The target is a short chain dehydrogenase from Rhodobacterales.

Target sequence: MRLQGKCAIVTGGGSGFGEGIAMRFAAEGARVMVADINAEAAARVAEACGGIAQPVDVSDGDSVTAMAGHALEALGQVDILVNNAGVTHLPAPMEEIGEADFDRVIAVNCKSVYLTARALVGHMKARGPARSSMWPPPPVSRRARGSAGTTPRRAG

Starting minibinder sequence: REEELDAGLEAEELEDPDGGEFIDIDPDPDVVPEDEADEELTIELILEMIDKALESSDPVILNIPPVR

In silico complex, binder last:
Amino acid sequence: MRLQGKCAIVTGGGSGFGEGIAMRFAAEGARVMVADINAEAAARVAEACGGIAQPVDVSDGDSVTAMAGHALEALGQVDILVNNAGVTHLPAPMEEIGEADFDRVIAVNCKSVYLTARALVGHMKARGPARSSMWPPPPVSRRARGSAGTTPRRAG
Amino acid sequence: REEELDAGLEAEELEDPDGGEFIDIDPDPDVVPEDEADEELTIELILEMIDKALESSDPVILNIPPVR
């Protein structure tokens, strides 16, 4: 399993490409937080992949902070953050888009990357100490000649 | 739901491969066969990038373009 012992957050994981990412990461041995503004979609995908559901509005700093706190409490670590939540199209031609709609698209697609980084990068960069609370890194590093994931089934 | 497919982005740009990867269509419908194949290949590429980054001890933050 390529992601054995890893913990991931996938925003927008309740549908589409994000769901595919969440399902594949879980199939590769990761524990996955399925984060989505649609709480029912997040719950459905999390149940299917054995992960954790997280309602989140990625354009809202308090919501993102709550997501990060829950991830650290429930998973103990965050090794992978996938910023997949996004608005894939404008609701009208550019010259007819109201500023509020445009600002929302920018907040979801761009500000969210900043907000999730602000909430999580400090932990992710210092993750060695934070990870030891859940389970230690696999004692065999990934370098057994291609074993960087060959069989890190040793959870410990 | 805040996402809208087809409405403007696809009409504005043809997922032009030469440099328009940010203007690619999003298959929101989820049943387009070739989109599913591209999705699997993209996820495999993502896994390879993650494997390399984790071996380098770098944090892994992936930013998926909102349009494809």
């Amino acid at each position: 399993m390529r992601l054995q012992g890893k913990c991931a957050i996938v925003t927008g994981g309740g549908s589409g490409f994000g769901e595919g990412i969440a399902m594949r990461f879980a199939a590769e041995g990761a524990r996955v937080m399925v984060a989505d503004i649609n709480a029912e979609a997040a719950a459905r995908v999390a149940e299917a992949c054995g992960g954790i559901a997280q309602p989140v509005d990625v354009s809202d700093g308090d919501s993102v902070t709550a997501m990060a706190g829950h991830a650290l409490e429930a998973l103990g670590q965050v090794d992978i953050l996938v910023n997949n939540a996004g608005v894939t199209h404008l609701p009208a031609p550019m010259e007819e888009i109201g500023e509020a709609d445009f600002d929302r698209v920018i907040a979801v697609n761009c500000k969210s990357v900043y907000l999730t980084a602000r909430a999580l990068v400090g932990h992710m960069k210092a993750r060695g100490p934070a990870r030891s609370s859940m389970w230690p890194p696999p004692p065999v590093s990934r370098r057994a000649r291609g074993s960087a994931g060959t069989t890190p089934r040793r959870a410990g | 739901r805040e996402e809208e497919l087809d409405a403007g982005l696809e009409a504005e740009e043809l997922e032009d491969p030469d440099g328009g990867e940010f203007i690619d269509i999003d298959p929101d419908p989820d049943v387009v066969p070739e989109d599913e194949a591209d999705e699997e290949l993209t996820i495999e590429l993502i896994l390879e990038m993650i494997d390399k980054a984790l071996e380098s001890s770098d944090p892994v933050i992936l930013n998926i373009p909102p349009v494809r």

All structures and outcomes here are computed predictions, not laboratory measurements.

## Variant 1: E2H, L9V

E2H and L9V leave predicted affinity about level. Neither new loop residue settles against the target. The starting design, which the model cannot place reliably, remains the template.

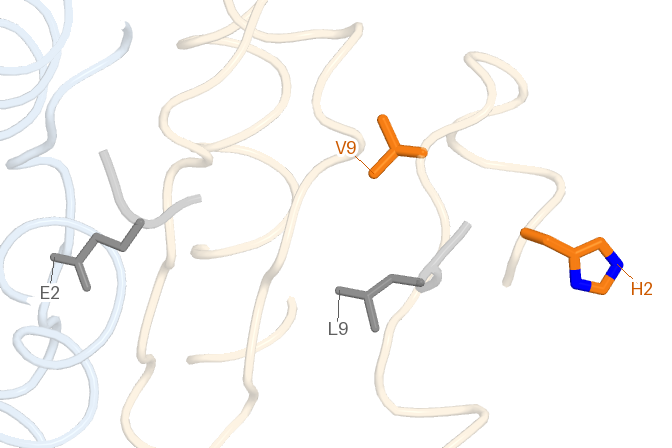
E2H and L9V, overlaid, with old side chains gray and new ones orange; target residues, blue in these close-ups, are too distant to appear. Throughout, dashed lines are the polar contacts of just the one model drawn; a bond that most other predictions lack is treated as absent in the text.

## Variant 2: E4L, L5K, E44D

E4L, L5K and E44D make no appreciable difference in silico. Rearranging charge in the opening loop and shortening an acid in helix 2 leave the binder's placement uncertain, and the template stands.

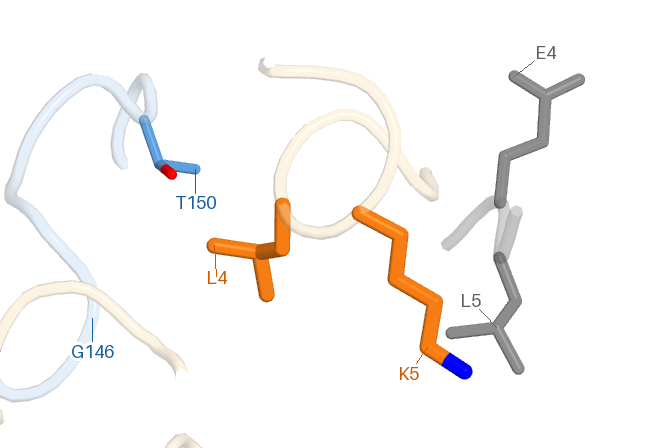
E4L and L5K, overlaid, with target Gly146 and Thr150.

## Variant 3: E4L, E39V, V60W

Together, E4L, E39V and V60W are expected to hurt. They put hydrophobic side chains into the opening loop, helix 2 and strand 2, but without a dependable binding mode, contacts cannot explain the decline. All are dropped.

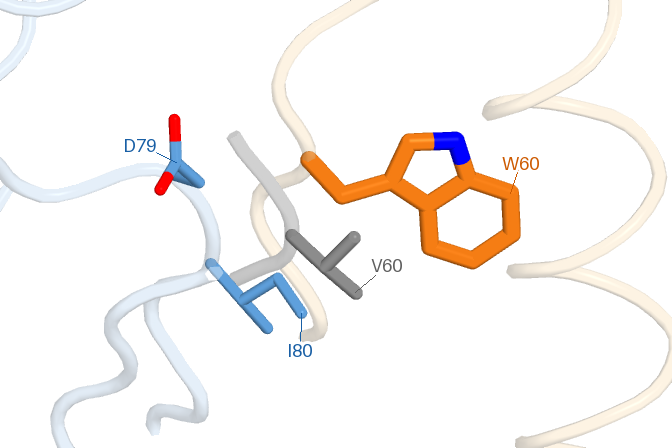
V60W, overlaid, with target Asp79 and Ile80.

## Variant 4: E2L, E3I, E55P

E2L, E3I and E55P are predicted to be tolerated, without benefit. Binder Leu2 rests against target Val121 and Lys125, while Ile3 and Pro55 find no lasting partner. That small patch appears insufficient, and the template stays.

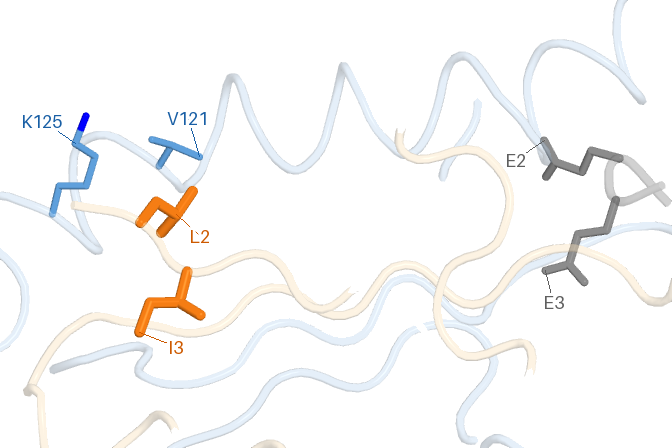
E2L and E3I, overlaid, with target Val121 and Lys125.

## Variant 5: G20V, P29F, L47V

With G20V, P29F and L47V, predicted affinity rises sharply. A defined binding mode emerges: binder Val20, in strand 1, meets target Met124 and Lys125, and Val47, in helix 2, nestles against target Arg2, Phe25 and Glu28. Binder Phe29 stays free.

Valine suits strands better than glycine does, and may fit the helix's site better than leucine, though no swap is tested alone. This variant becomes the template.

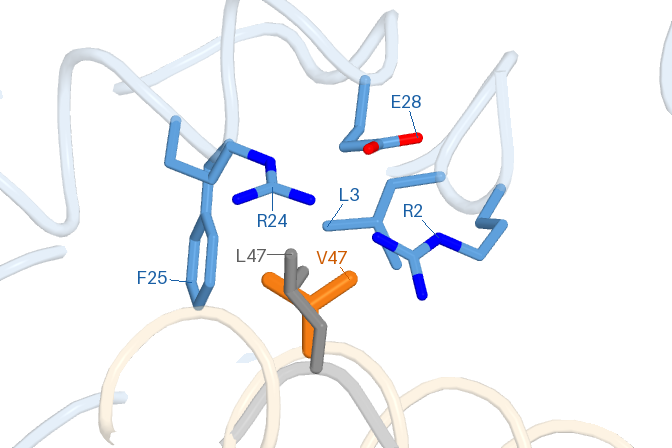
L47V with target Arg2, Leu3, Arg24, Phe25 and Glu28.

## Variant 6: D58N, L62V, R68A

D58N, L62V and R68A give an essentially unchanged prediction. Like leucine, binder Val62 contacts target Val82 and forms backbone hydrogen bonds with Leu81 and Asn83, bonds that need no particular side chain. Binder position 58 stays unengaged, and 68 still grazes target Thr88. Binder Ile46 and Leu54 lose contact with target Phe25 and Ile80, respectively. The template is retained.

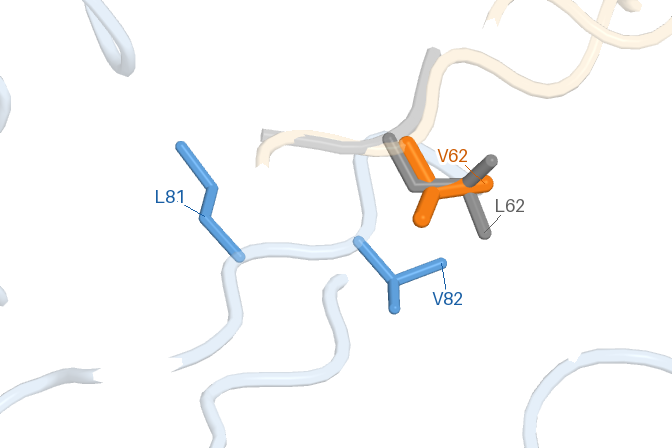
L62V with target Leu81 and Val82.

## Variant 7: F22Y, P59G

The variant carrying F22Y and P59G outperforms the template in silico. Binder Tyr22 brushes target Ala117 as well as Val121, while Gly59 touches target Asp79 and Met124 more lightly than proline did. The binder resettles, bringing its Ile61 against target Ala117. Removing a rigid proline may let strand 2 seat better, although the tyrosine could also contribute. Both swaps are carried forward.

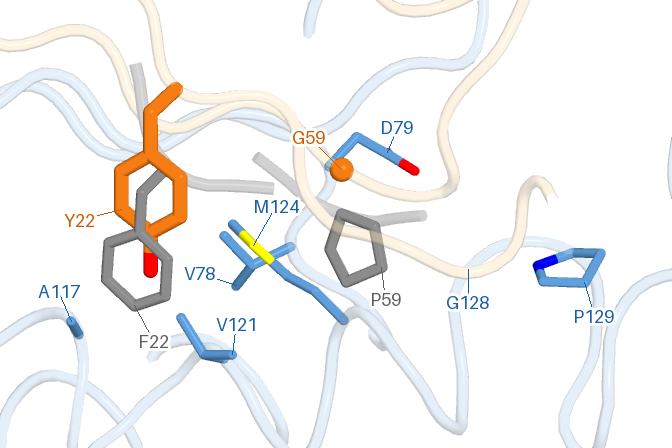
P59G and F22Y with target residues including Asp79, Ala117, Val121 and Met124.

## Variant 8: E39Q, I50Y, E55S

E39Q, I50Y and E55S are predicted to be severely damaging. The model can no longer place the binder reliably. In the template, Glu39 lies against target Phe17, Ile50 against target Phe25 and Ile80, and Glu55 has no partner. Crowding Ile50's hydrophobic site with a larger, hydroxyl-bearing ring is a plausible but unproven cause. The swaps are discarded.

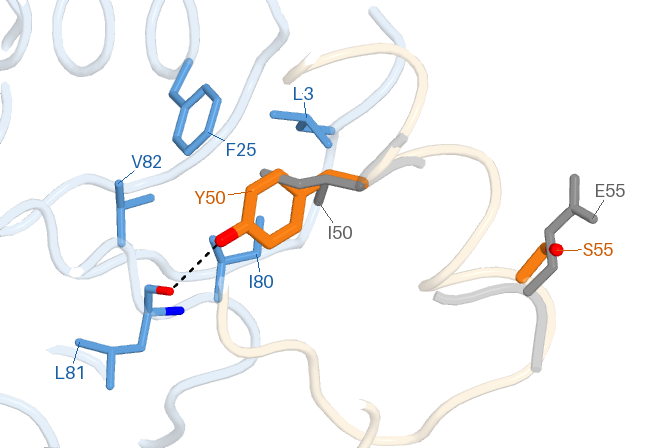
I50Y and E55S with target Leu3, Phe25, Ile80, Leu81 and Val82.

## Variant 9: D58S, I64V

Predicted affinity holds steady with D58S and I64V. Binder Ser58 keeps the aspartate's contact with target Gly128 and adds a hydrogen bond to the target's Met124 backbone. In strand 2, the shorter Val64 loses target Val82 but retains Phe17, Asn84 and the backbone bond to Asn83. Gain and loss may cancel, or both may be minor. Neither swap is adopted here.

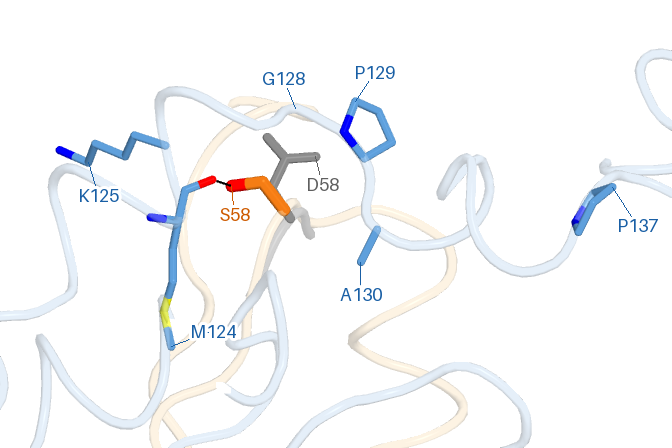
D58S with target residues including Met124, Lys125 and Gly128.

## Variant 10: P27Y, T42L, D58S

P27Y, T42L and D58S are expected to help. Binder Tyr27 skims target Phe17, which proline did not, and Leu42 offers that ring a more hydrophobic partner than threonine. Binder Ser58 again bonds to the target's Met124 backbone, and its own backbone bonds to target Arg127. Better burial of Phe17 may combine with these polar contacts. All three swaps join the template.

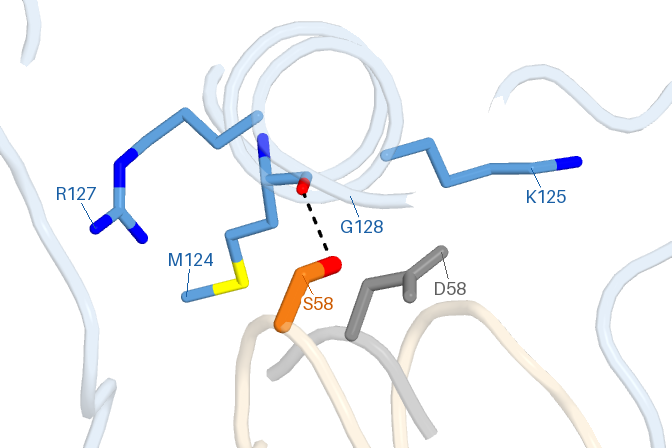
D58S, overlaid, with target Met124, Lys125, Arg127 and Gly128.

## Variant 11: E34N, E39A, R68P

Adding E34N, E39A and R68P yields what is expected to be a stronger binder. Its Ala39 keeps the contact with target Phe17, and its Pro33 now joins in. Binder position 34 stays unengaged, and 68 gives up a faint touch on target Thr88. Removing a charge beside the aromatic ring may let the binder close around it, though the swaps are not separated. This is the new template.

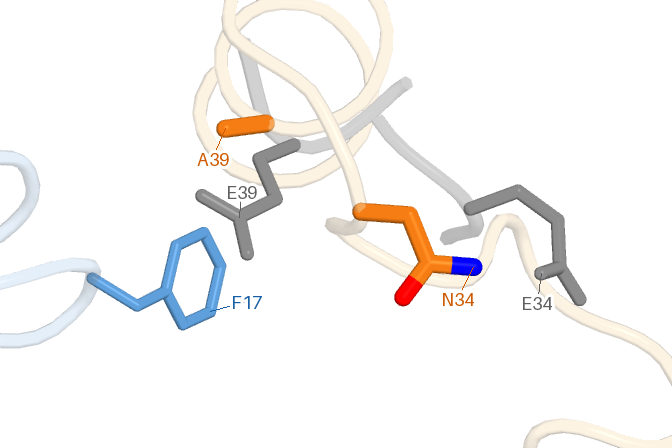
E39A and E34N, overlaid, with target Phe17.

## Variant 12: R1M, D24S, V32I

R1M, D24S and V32I make predicted affinity fall steeply. Binder positions 1 and 24 engage nothing before or after, and Ile32 only grazes target Phe17. Strand 1 repositions: binder Val20 leaves target Met124, while binder Glu21 reaches target Lys125 and binder Tyr22 meets target Val121 and Met124. These contacts do not readily explain so large a loss. The template is kept.

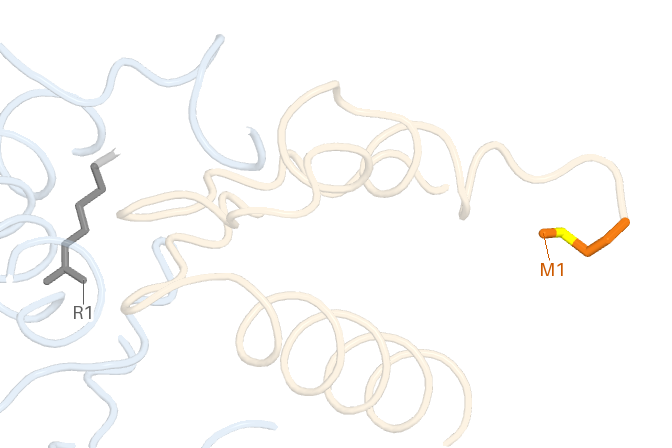
R1M, overlaid, with no target residue close enough to draw.

## Variant 13: S57T, I64V

The pair S57T and I64V is predicted to be neutral. Binder loop position 57 has no persistent partner either way. Binder Val64 again loses target Val82 while keeping its other contacts, suggesting that isoleucine's extra carbon matters little. Neither swap is retained.

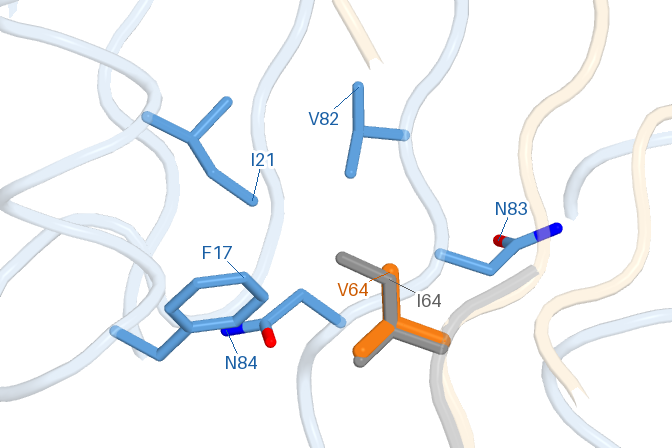
I64V with target Phe17, Ile21, Val82, Asn83 and Asn84.

## Variant 14: A37E, I64V

A37E with I64V performs on a par with the template in silico. Binder position 37, in helix 2, does not engage the target, which probably explains why it accepts a charge. Binder Val64 behaves as before, and the template is unchanged.

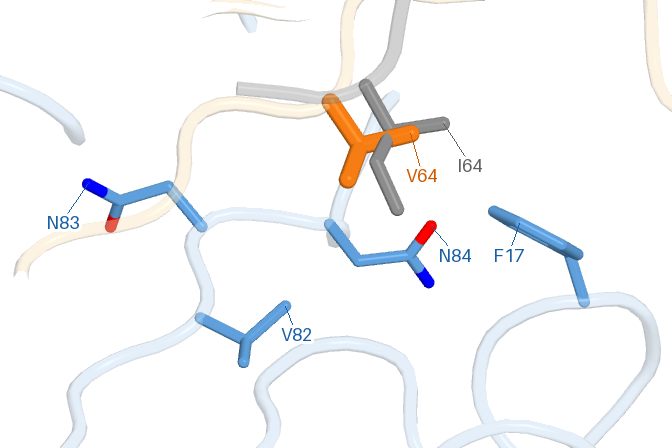
I64V, overlaid, with target Phe17, Val82, Asn83 and Asn84.

## Variant 15: A11G, S57T, I64V

Combining A11G, S57T and I64V is expected neither to help nor to hurt. Binder position 11, in helix 1, remains uninvolved. Binder Thr57 brushes target Pro129, Ser58 regains its backbone bond to target Arg127, and Val64 again lacks target Val82. These small exchanges leave the template in place.

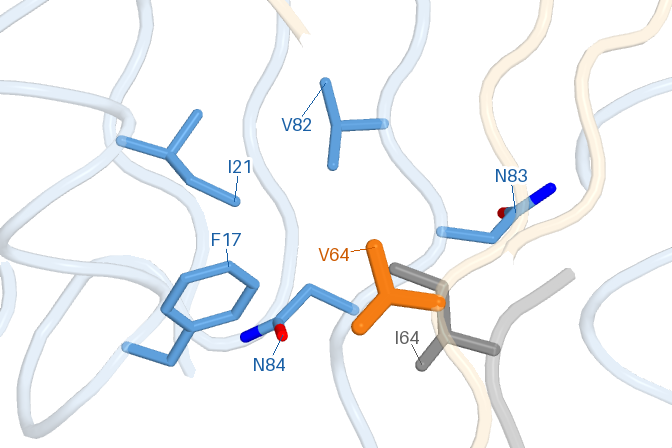
I64V with target Phe17, Ile21, Val82, Asn83 and Asn84.

## Variant 16: P33H, I64V, P66M

The variant with P33H, I64V and P66M underperforms badly in silico. Binder His33 only skims target Phe17 and Asn84, whereas proline sat firmly against Phe17. Binder Met66 keeps target Asn109 but trades Thr88 for the stretch from Asn83 to Gly86. Binder Phe29, Val32 and Val67 pick up target Thr88, Phe17 and Asn109, respectively, so new contacts alone promise nothing.

Since I64V is tolerated in other variants, the likelier cause is losing one or both prolines, which may hold their loops in shape. The swaps are not kept.

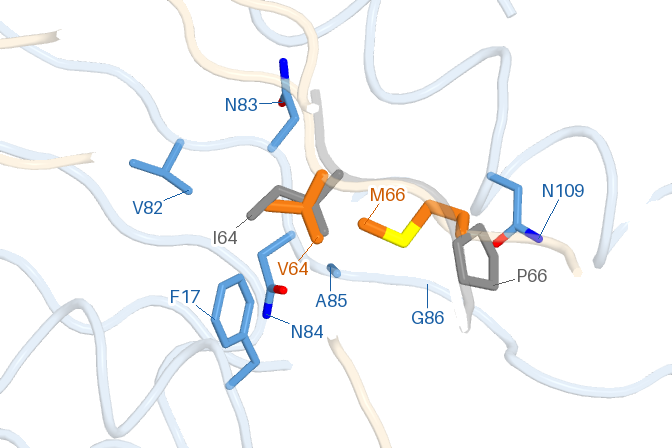
I64V and P66M with target Phe17, Val82 through Gly86, and Asn109.

## What the predictions favor

The best design is variant 11, with a confidently modelled interface and predicted affinity far above the start.

Final sequence: REEELDAGLEAEELEDPDGVEYIDIDYDFDVVPNDEADAELLIELIVEMIDKALESSSGVILNIPPVP

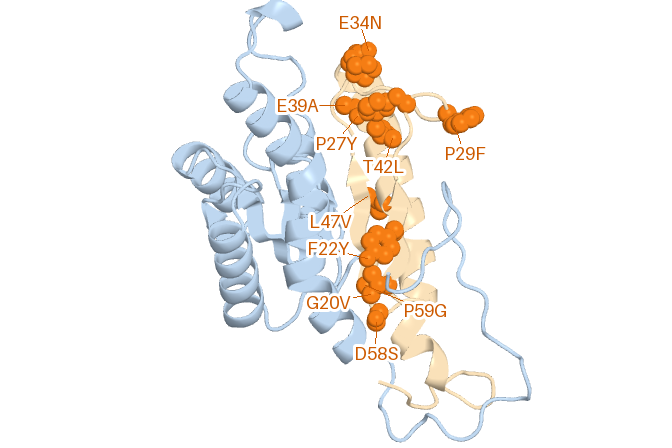
The final complex, with the target pale blue, the binder pale orange and side chains changed from the start as orange spheres.

The predictions favor a nonpolar face on helix 2. Binder Ala39, Leu42, Ile43 and Ile46 surround target Phe17, helped by loop Pro33 and strand Ile64. Binder Ile46, Val47 and Ile50 cover target Phe25, and Ile50 and Leu54 cover target Ile80. Acids suit the basic rim: binder Glu44 forms salt bridges with target Arg2 and Arg24, and binder Asp18 with target Lys125.

Strand 2 supplies backbone pairing, with binder Val60, Leu62 and Ile64 bonding along target Asp79, Leu81 and Asn83. Aliphatic side chains fit here, and valine is tolerated at 62 and 64. Binder Ile61 and Val20 shield target Met124, whose backbone bonds to the small, polar binder Ser58. Glycine at binder position 59 accompanies a predicted gain, and binder Pro66 rests on target Thr88 and Asn109.

The models argue against bulky aromatics at binder positions 50 and 60, and against replacing Pro33 and Pro66, although each warning comes from combined swaps. Positions without target contacts call for care too, since changing binder residues 1, 24 and 32 together is predicted to be very costly.